# Changing a minibinder against a bacterial PIN family toxin

The target was a putative toxin-antitoxin system toxin component of the PIN family, from bacteria.

Target sequence: MTRSVPDTNIWFASIQWHGRPRRIRTLGERRLIVLITSQAILAELTHVMRDYFGYSDDEAYMWHKRIIAHTDIVHPTRWVNAVPDDPDDNKFVECALEGKAQYVISRDQDLLRLGEYEGIRMADDVEFLDILRAEGVVRHPSQGG

Starting binder sequence: GIIEALFIIVKFADSAEDLLEKQKELLKRKKDPESVKEIEKAQEIVKKGGIEAVDEYLEKKAQ

Folding the sequences together gives this model.
């Protein structure tokens, strides 16, 4: 089953808006793909939700619990300098290494320009869903709802 | 941070201008003047050069 790490922005967009990020989260909730995250990514998500988008503590906690219930949580033991120009992005690669993810999902150009790191491919949400369609995971978007 | 929140607004929101205004008012109420300044910069860049210009600005600030 396809294993992937959404970056913080993909997670947040999946919560806030209809669209491809939400479809990716829903595929993970349905166990059609394996989503992987870490406490560092979840902490950043909670901070963004509360401090910049007005989510209450209760709303952020409800989403934290929902994500944990449907996502593989890993605790990275290896630290890398995959993104030297933006070290805050290293946590996505570190999470992917620990979780044996095939993909990091992001719209961040610093990650996308990296391309691939130790067999982990950087892909945006459009490319990731195209990959899933080619693998037969996503055949009928209207039926996936 | 605020730069990450601006990335989210620009890359994912249906109407970045409307959401920037809402987030500016929220951050004024939270008394975060540095974040308000960053939103105001993003609003000005959107007015002059559209979403692509603010995307370029944010890419530089994220480094």
């Amino acid at each position: 089953m396809t294993r992937s790490v959404p970056d913080t922005n993909i997670w947040f967009a999946s919560i806030q808006w209809h669209g491809r990020p939400r479809r990716i989260r829903t595929l993970g909730e349905r166990r059609l793909i394996v989503l992987i995250t870490s406490q560092a990514i979840l902490a950043e998500l909670t901070h963004v939700m509360r401090d910049y988008f007005g989510y209450s503590d209760d709303e952020a906690y409800m989403w934290h619990k929902r994500i944990i219930a449907h996502t593989d949580i890993v605790h990275p033991t290896r630290w890398v300098n995959a993104v030297p120009d933006d070290p805050d992005d290293n946590k996505f690669v570190e999470c992917a290494l620990e979780g044996k993810a095939q993909y990091v999902i992001s719209r961040d150009q610093d990650l996308l320009r990296l391309g691939e790191y130790e067999g982990i491919r950087m892909a945006d949400d459009v490319e990731f869903l195209d990959i899933l369609r080619a693998e037969g995971v996503v055949r009928h978007p209207s039926q996936g709802g | 941070g605020i730069i990450e929140a601006l990335f989210i607004i620009v890359k994912f929101a249906d109407s970045a201008e409307d959401l920037l205004e809402k987030q500016k008012e929220l951050l004024k109420r939270k008394k975060d003047p540095e974040s308000v300044k960053e939103i105001e910069k993003a609003q000005e860049i959107v007015k002059k050069g559209g979403i692509e210009a603010v995307d370029e600005y944010l890419e530089k600030k994220a480094q």

Every structure and every shift in binding described here came from prediction, not measurement.

## Variant 1: Ile9Ala

The predicted verdict on Ile9Ala was a loss against the parent, the best design so far. Ile9, in the binder's first helix, had packed against target Phe53, but with alanine the binder could not be placed reliably. A methyl group was probably too small to cover the aromatic ring.

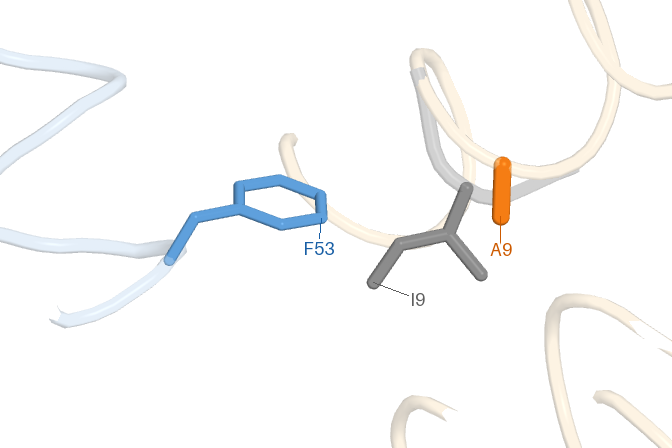
Ile9Ala beside target Phe53, with the old side chain in gray, the new one in orange and the target residue in blue. Throughout, dashed lines are the polar contacts of just the one model drawn; only those that persist from model to model count as bonds in the text.

## Variant 2: Ile9Glu

Predicted affinity after Ile9Glu stood below that of the parent, and again no dependable binding arrangement emerged. Glutamate has more reach than alanine, but burying its charge against target Phe53 would likely be costly. Isoleucine stayed.

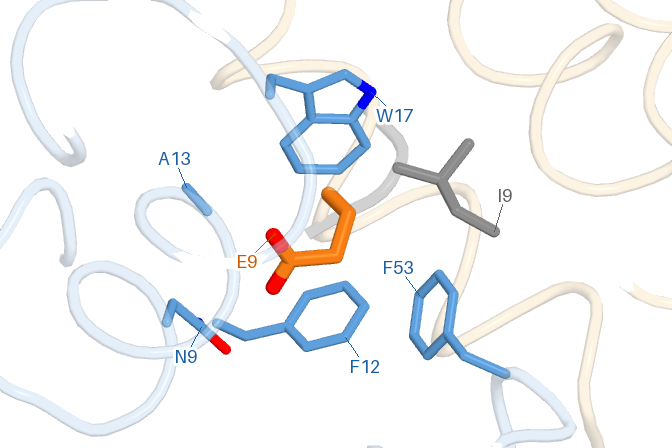
Ile9Glu with target Phe12, Trp17 and Phe53.

## Variant 3: Glu4Pro + Leu19Tyr + Leu26Phe

Glu4Pro + Leu19Tyr + Leu26Phe brought a predicted decline from the parent. Binder Glu4 had sat near the like-charged target Glu44, while Leu19 and Leu26, in the second helix, had touched target Trp17 and Phe53, respectively. The new complex was too uncertain to interpret. Proline may have disturbed the first helix, or the rings may have crowded the interface, but no single change could be blamed.

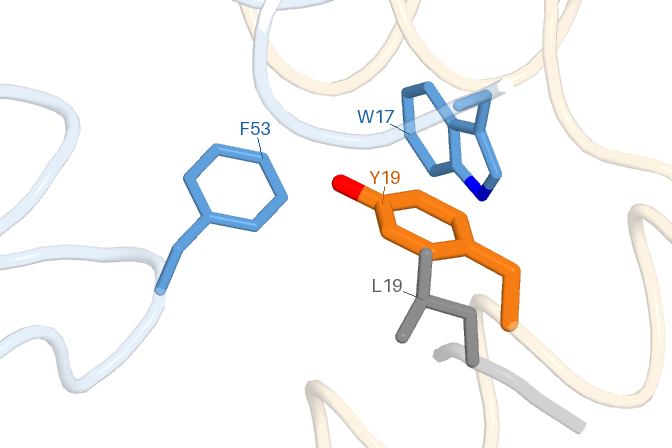
Leu19Tyr with target Trp17 and Phe53.

## Variant 4: Lys11Arg

Lys11Arg was judged a gain in predicted binding. Lys11, in the binder's first helix, had hydrogen-bonded through its backbone to target Arg107. Arginine kept that bond and added one to the backbone of Arg107, while binder Lys30 came to rest against target Asp51.

Arginine's broad guanidinium group offers more hydrogen-bond donors than lysine's amine, which may have helped it engage the backbone even of a positively charged residue. This variant became the parent.

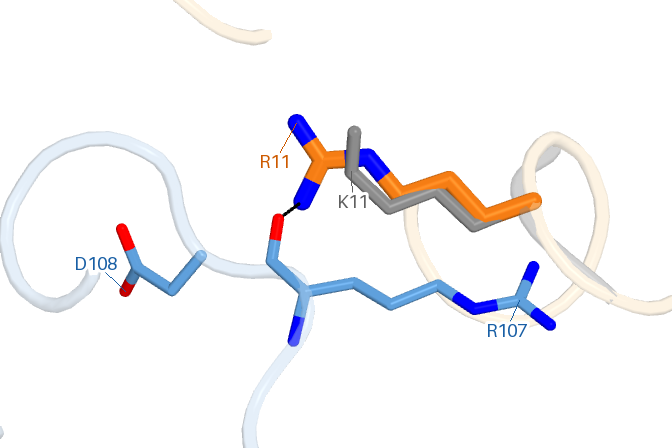
Lys11Arg with target Arg107 and Asp108.

## Variant 5: Leu26Phe

After Leu26Phe, computed affinity fell far below the parent's. Binder Leu26 had nestled against target Phe53 and Gly54, whereas phenylalanine left the binder without a trustworthy placement. Both side chains are hydrophobic, so the rigid ring's shape was the likelier problem in this parent. The change was dropped.

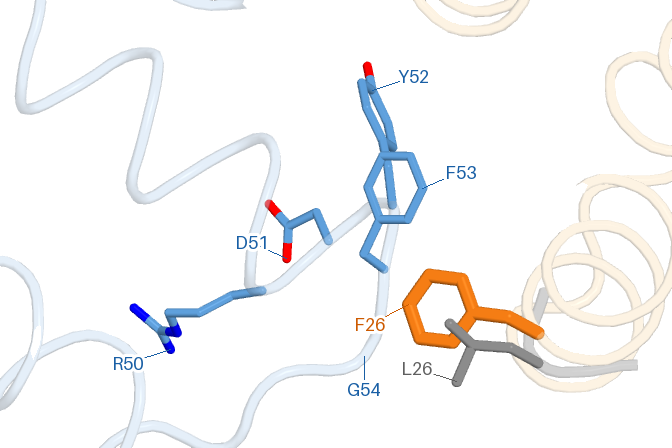
Leu26Phe with the target stretch from Arg50 to Gly54.

## Variant 6: Ile2Leu

For Ile2Leu, the prediction was a decline from the parent. Like isoleucine, leucine at this first-helix position lay against target Tyr52, and its backbone added a hydrogen bond to that residue. Binder Leu26 also reached Tyr52, and binder Lys30 exchanged its packing on target Asp51 for a hydrogen bond and a salt bridge. These apparently useful contacts did not explain the decline, and the parent was kept.

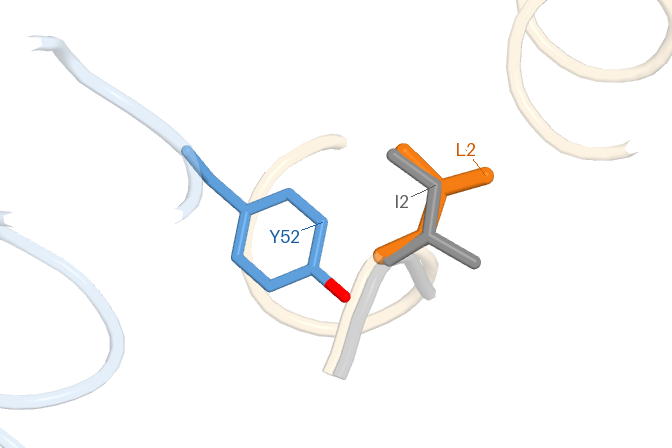
Ile2Leu beside target Tyr52.

## Variant 7: Gly1Ser + Leu19Gln + Leu27Trp

The computed verdict on Gly1Ser + Leu19Gln + Leu27Trp was a large gain. At the binder's N-terminus, Gly1 had only grazed target His47 and Tyr52, whereas Ser1 hydrogen-bonded to Tyr52 through its backbone. In the second helix, Gln19 preserved the contact with target Trp17, and Trp27 that with Tyr52. Binder Ile2 and Lys30 stopped packing against target Tyr52 and Asp51, respectively.

Tryptophan may have offered the tyrosine a broader surface, and glutamine may have suited a partly exposed site, but their contributions could not be separated. All three changes were carried forward.

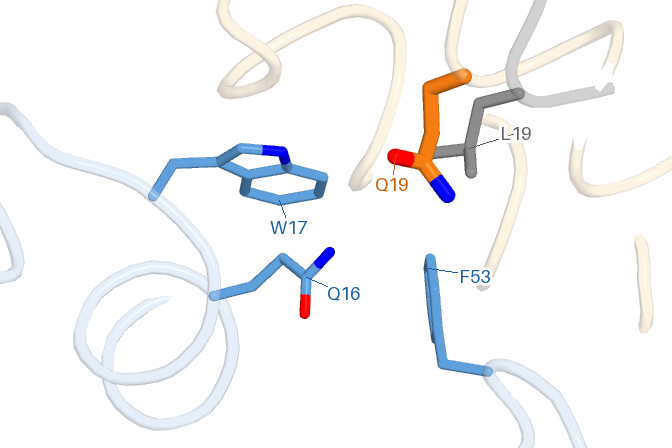
Leu19Gln with target Gln16, Trp17 and Phe53.

## Variant 8: Ala13Gln

Modelled affinity after Ala13Gln stood far below that of the parent. This residue, in the loop after the binder's first helix, touched target Trp17 before and after. Binder Phe12 gained contact with target Asn9, but binder Arg11 lost both its packing against target Arg107 and its hydrogen bond to that backbone. The longer side chain may have shifted the end of the helix, so that the cost fell on a neighbor. Alanine was retained.

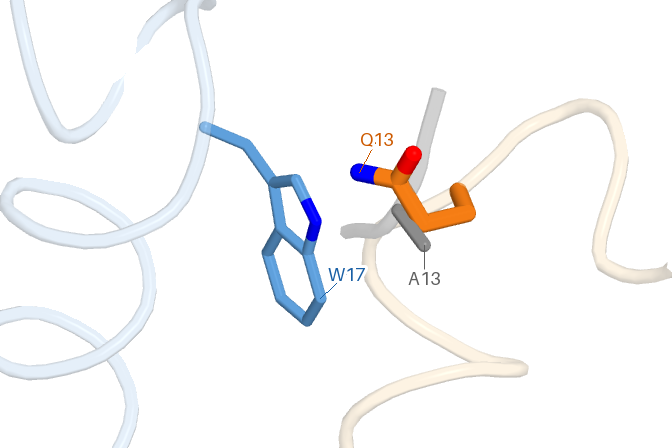
Ala13Gln beside target Trp17.

## Variant 9: Glu59Ile

Glu59Ile produced no real departure from the parent's predicted affinity. Glu59, in the binder's fourth helix, had only brushed target Gln109, and isoleucine found no lasting partner. There seemed to be little to lose at this edge of the interface, and the change was not adopted.

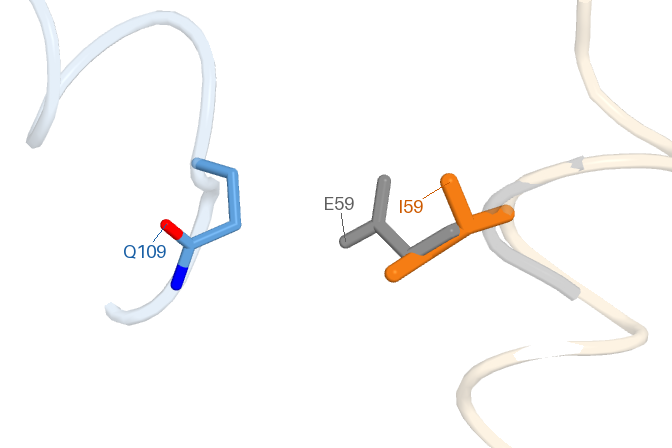
Glu59Ile with target Gln109.

## Variant 10: Leu26Phe

On the current parent, Leu26Phe registered a predicted gain. Binder Leu26 had leaned on target Phe53, while the new ring settled against target Tyr52 and Gly54.

The same change had caused a large loss in variant 5, and the two parents differed only by Gly1Ser + Leu19Gln + Leu27Trp. Perhaps the adjacent Trp27 helped the ring fit around Tyr52, although that was not isolated. A rejected change can be worth revisiting once its surroundings differ. This variant became the parent.

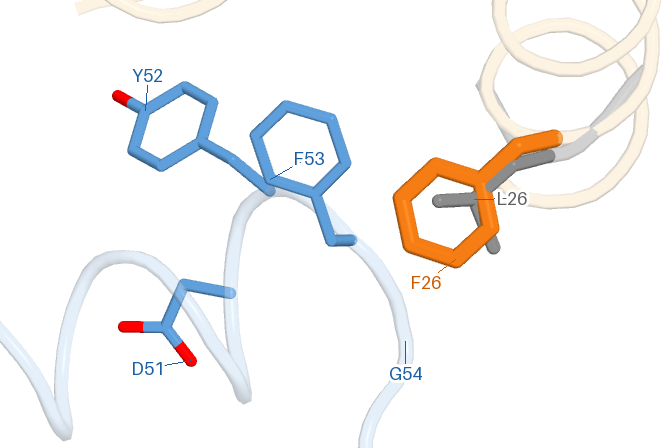
Leu26Phe with target Asp51, Tyr52, Phe53 and Gly54.

## Variant 11: Ile2Lys + Glu4Gly + Phe12Tyr

With Ile2Lys + Glu4Gly + Phe12Tyr, all in the first helix, expected affinity dropped below the parent's. Lys2 lay against target Tyr52, which Ile2 had scarcely reached, and Tyr12 kept phenylalanine's contacts. However, glycine removed the hydrogen bond from binder Glu4 to target Asn9, and binder Ser1 lost its bond to Tyr52. Those losses, along with glycine's tendency to loosen helices, offered a plausible explanation. None of the changes was kept.

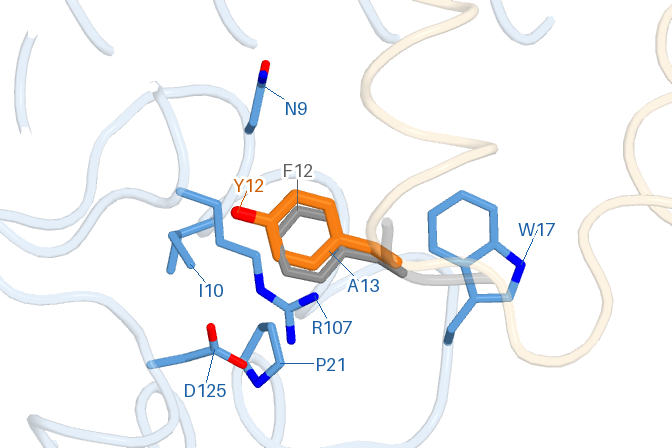
Phe12Tyr among target Asn9, Ile10, Ala13, Trp17, Pro21 and Arg107.

## Variant 12: Glu4Tyr + Ile9Leu + Arg11Phe

Glu4Tyr + Ile9Leu + Arg11Phe led to a steep predicted decline from the parent. The original first-helix residues had engaged target Asn9, Phe53 and Arg107, respectively, and no credible complex emerged without them. Phenylalanine cannot supply arginine's side-chain hydrogen bonds, but with several sites altered together, the cause remained open.

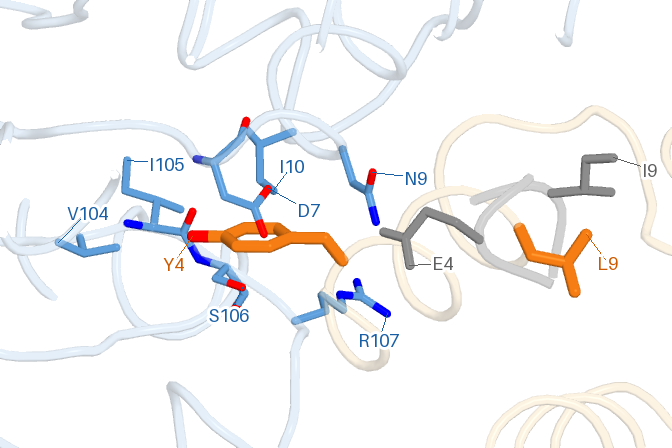
Glu4Tyr and Ile9Leu laid onto the parent's pose, with target Asp7, Asn9, Ile10 and Val104 to Arg107.

## Variant 13: Ala5Arg + Ile9Leu + Glu59Asp

The predicted verdict on Ala5Arg + Ile9Leu + Glu59Asp was a large loss. Binder Ala5 had fitted against target Tyr52 and Phe53. Arginine left Phe53, touched target Val48 and Tyr52, hydrogen-bonded to Asn9 and formed a salt bridge with Glu44. Binder Leu9 spread from target Phe53 to Asn9, Phe12 and Trp17 as well, and Asp59 traded contact with target Gln109 for a salt bridge with Arg113.

Although binder Ile2 and Phe26 also gained packing, Ser1 lost its hydrogen bond, Ile8 left target Phe12 and Trp17, and Arg11 came close to the like charge of target Arg107. The new contacts may have displaced better ones, and the parent stayed.

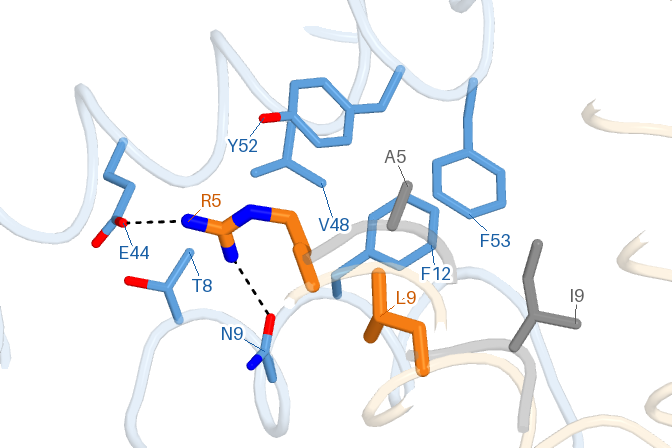
Ala5Arg and Ile9Leu with target Asn9, Phe12, Glu44, Val48, Tyr52 and Phe53.

## Variant 14: Asp14Ser

Predicted affinity after Asp14Ser stood about level with that of the parent. Both side chains in this binder loop merely skimmed target Trp17 and His18, suggesting that the negative charge contributed little. Aspartate remained.

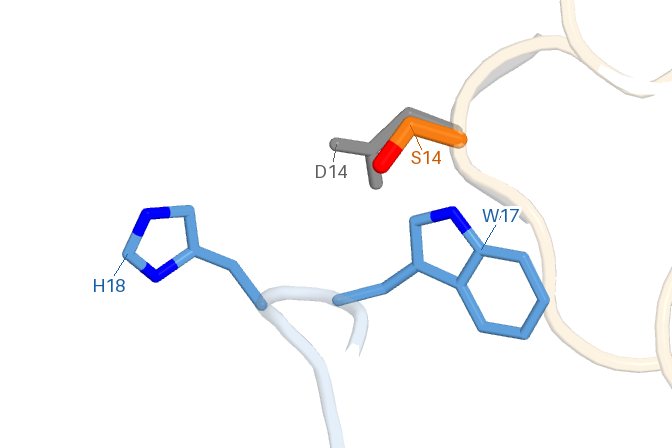
Asp14Ser with target Trp17 and His18.

## Variant 15: Ser15Asn

Ser15Asn made no appreciable difference to computed affinity. Neither residue at this binder loop position held a stable contact with the target, so exchanging one small polar group for another probably left the interface alone. The change was not carried forward.

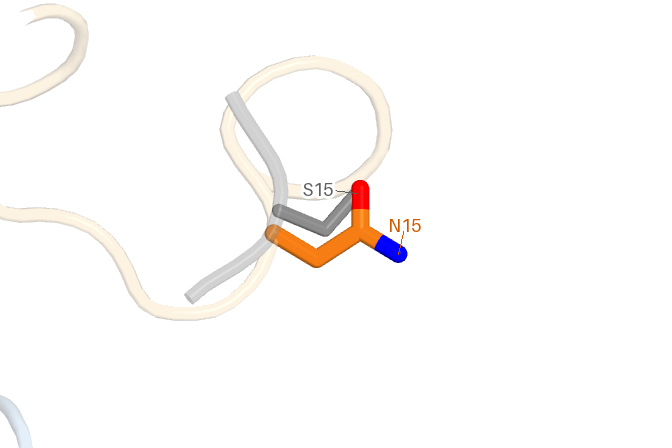
Ser15Asn, with no target residue near enough to be drawn.

## Variant 16: Phe12Tyr

Taken alone, Phe12Tyr was predicted to be neutral. The binder's ring still lay among target Ile10, Ala13, Trp17, Pro21 and Arg107, losing only its contact with Asn9. The added hydroxyl seemed tolerated but unhelpful, and phenylalanine stayed. This suggested that the decline in variant 11 involved Ile2Lys, Glu4Gly or both.

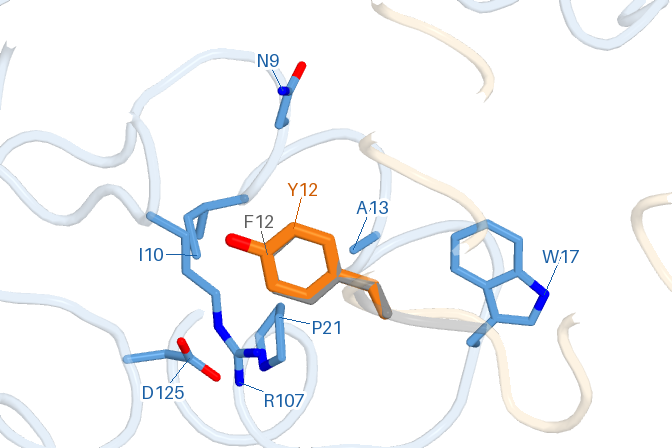
Phe12Tyr with target Ile10, Ala13, Trp17, Pro21, Arg107 and Asp125.

## Variant 17: Phe12Gln + Gln23Tyr + Phe26Tyr

Modelled affinity after Phe12Gln + Gln23Tyr + Phe26Tyr lay far below the parent's. Binder Phe12 had filled the site beside target Trp17, and Phe26 had covered target Tyr52 and Gly54. Gln23, in the binder's second helix, had bonded to the backbone of Tyr52 while touching Phe53. The variant had no reliable docking position. Losing the ring at position 12 was a plausible cause, but either tyrosine could have contributed.

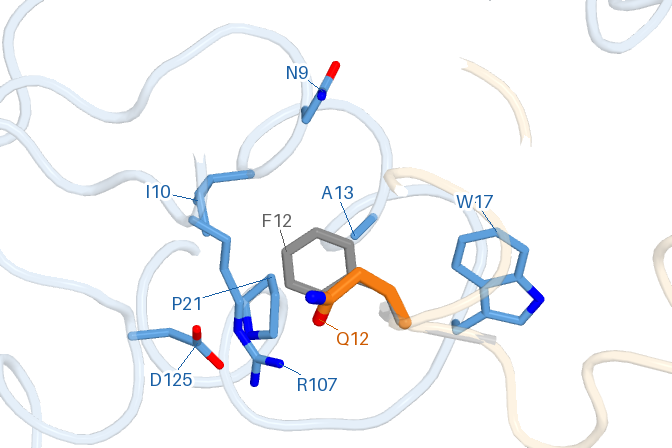
Phe12Gln laid onto the parent's pose, among target Ile10, Ala13, Trp17, Pro21 and Arg107.

## The final design and what the target favors

The best design was variant 10, which carried Gly1Ser + Lys11Arg + Leu19Gln + Leu26Phe + Leu27Trp. Its predicted binding was far better than the starting design's, and its interface was modelled with confidence.

Final binder sequence: SIIEALFIIVRFADSAEDQLEKQKEFWKRKKDPESVKEIEKAQEIVKKGGIEAVDEYLEKKAQ

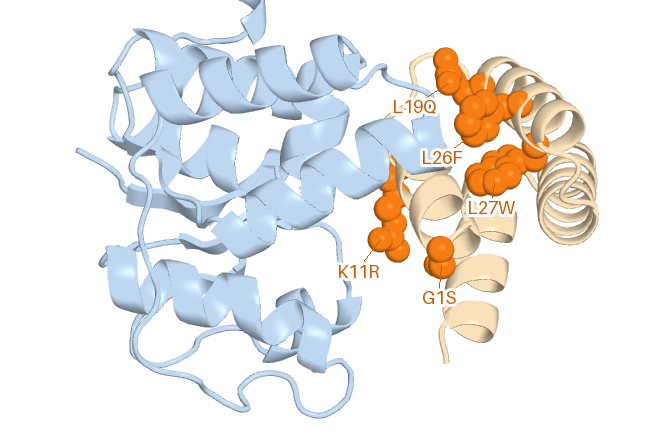
The final complex, with the target in pale blue, the binder in pale orange and the side chains that differ from the start as orange spheres.

The predictions favored a binder that covered the target's aromatic Trp17, Tyr52 and Phe53. In the binder's first helix, this meant a small Ala5, branched hydrophobic Ile8 and Ile9, and an aromatic ring at position 12, followed by a small Ala13 in the loop. In the second helix, Phe26 and Trp27 met target Tyr52, although Phe26 helped only once Ser1, Gln19 and Trp27 were present. Hydrogen bonds bordered this core, from binder Arg11 to the backbone of target Arg107, from Glu4 to target Asn9, and from Ser1 and Gln23 to target Tyr52.

The predictions disfavored alanine or glutamate at binder position 9, glutamine at 13 and leucine at 2, as well as the combinations that replaced Glu4, Ala5 or Arg11 or removed the ring at 12. Single changes at the peripheral positions 14, 15 and 59 mattered little. Overall, they favored preserving the close fit around the target's aromatic residues over adding contacts at its expense.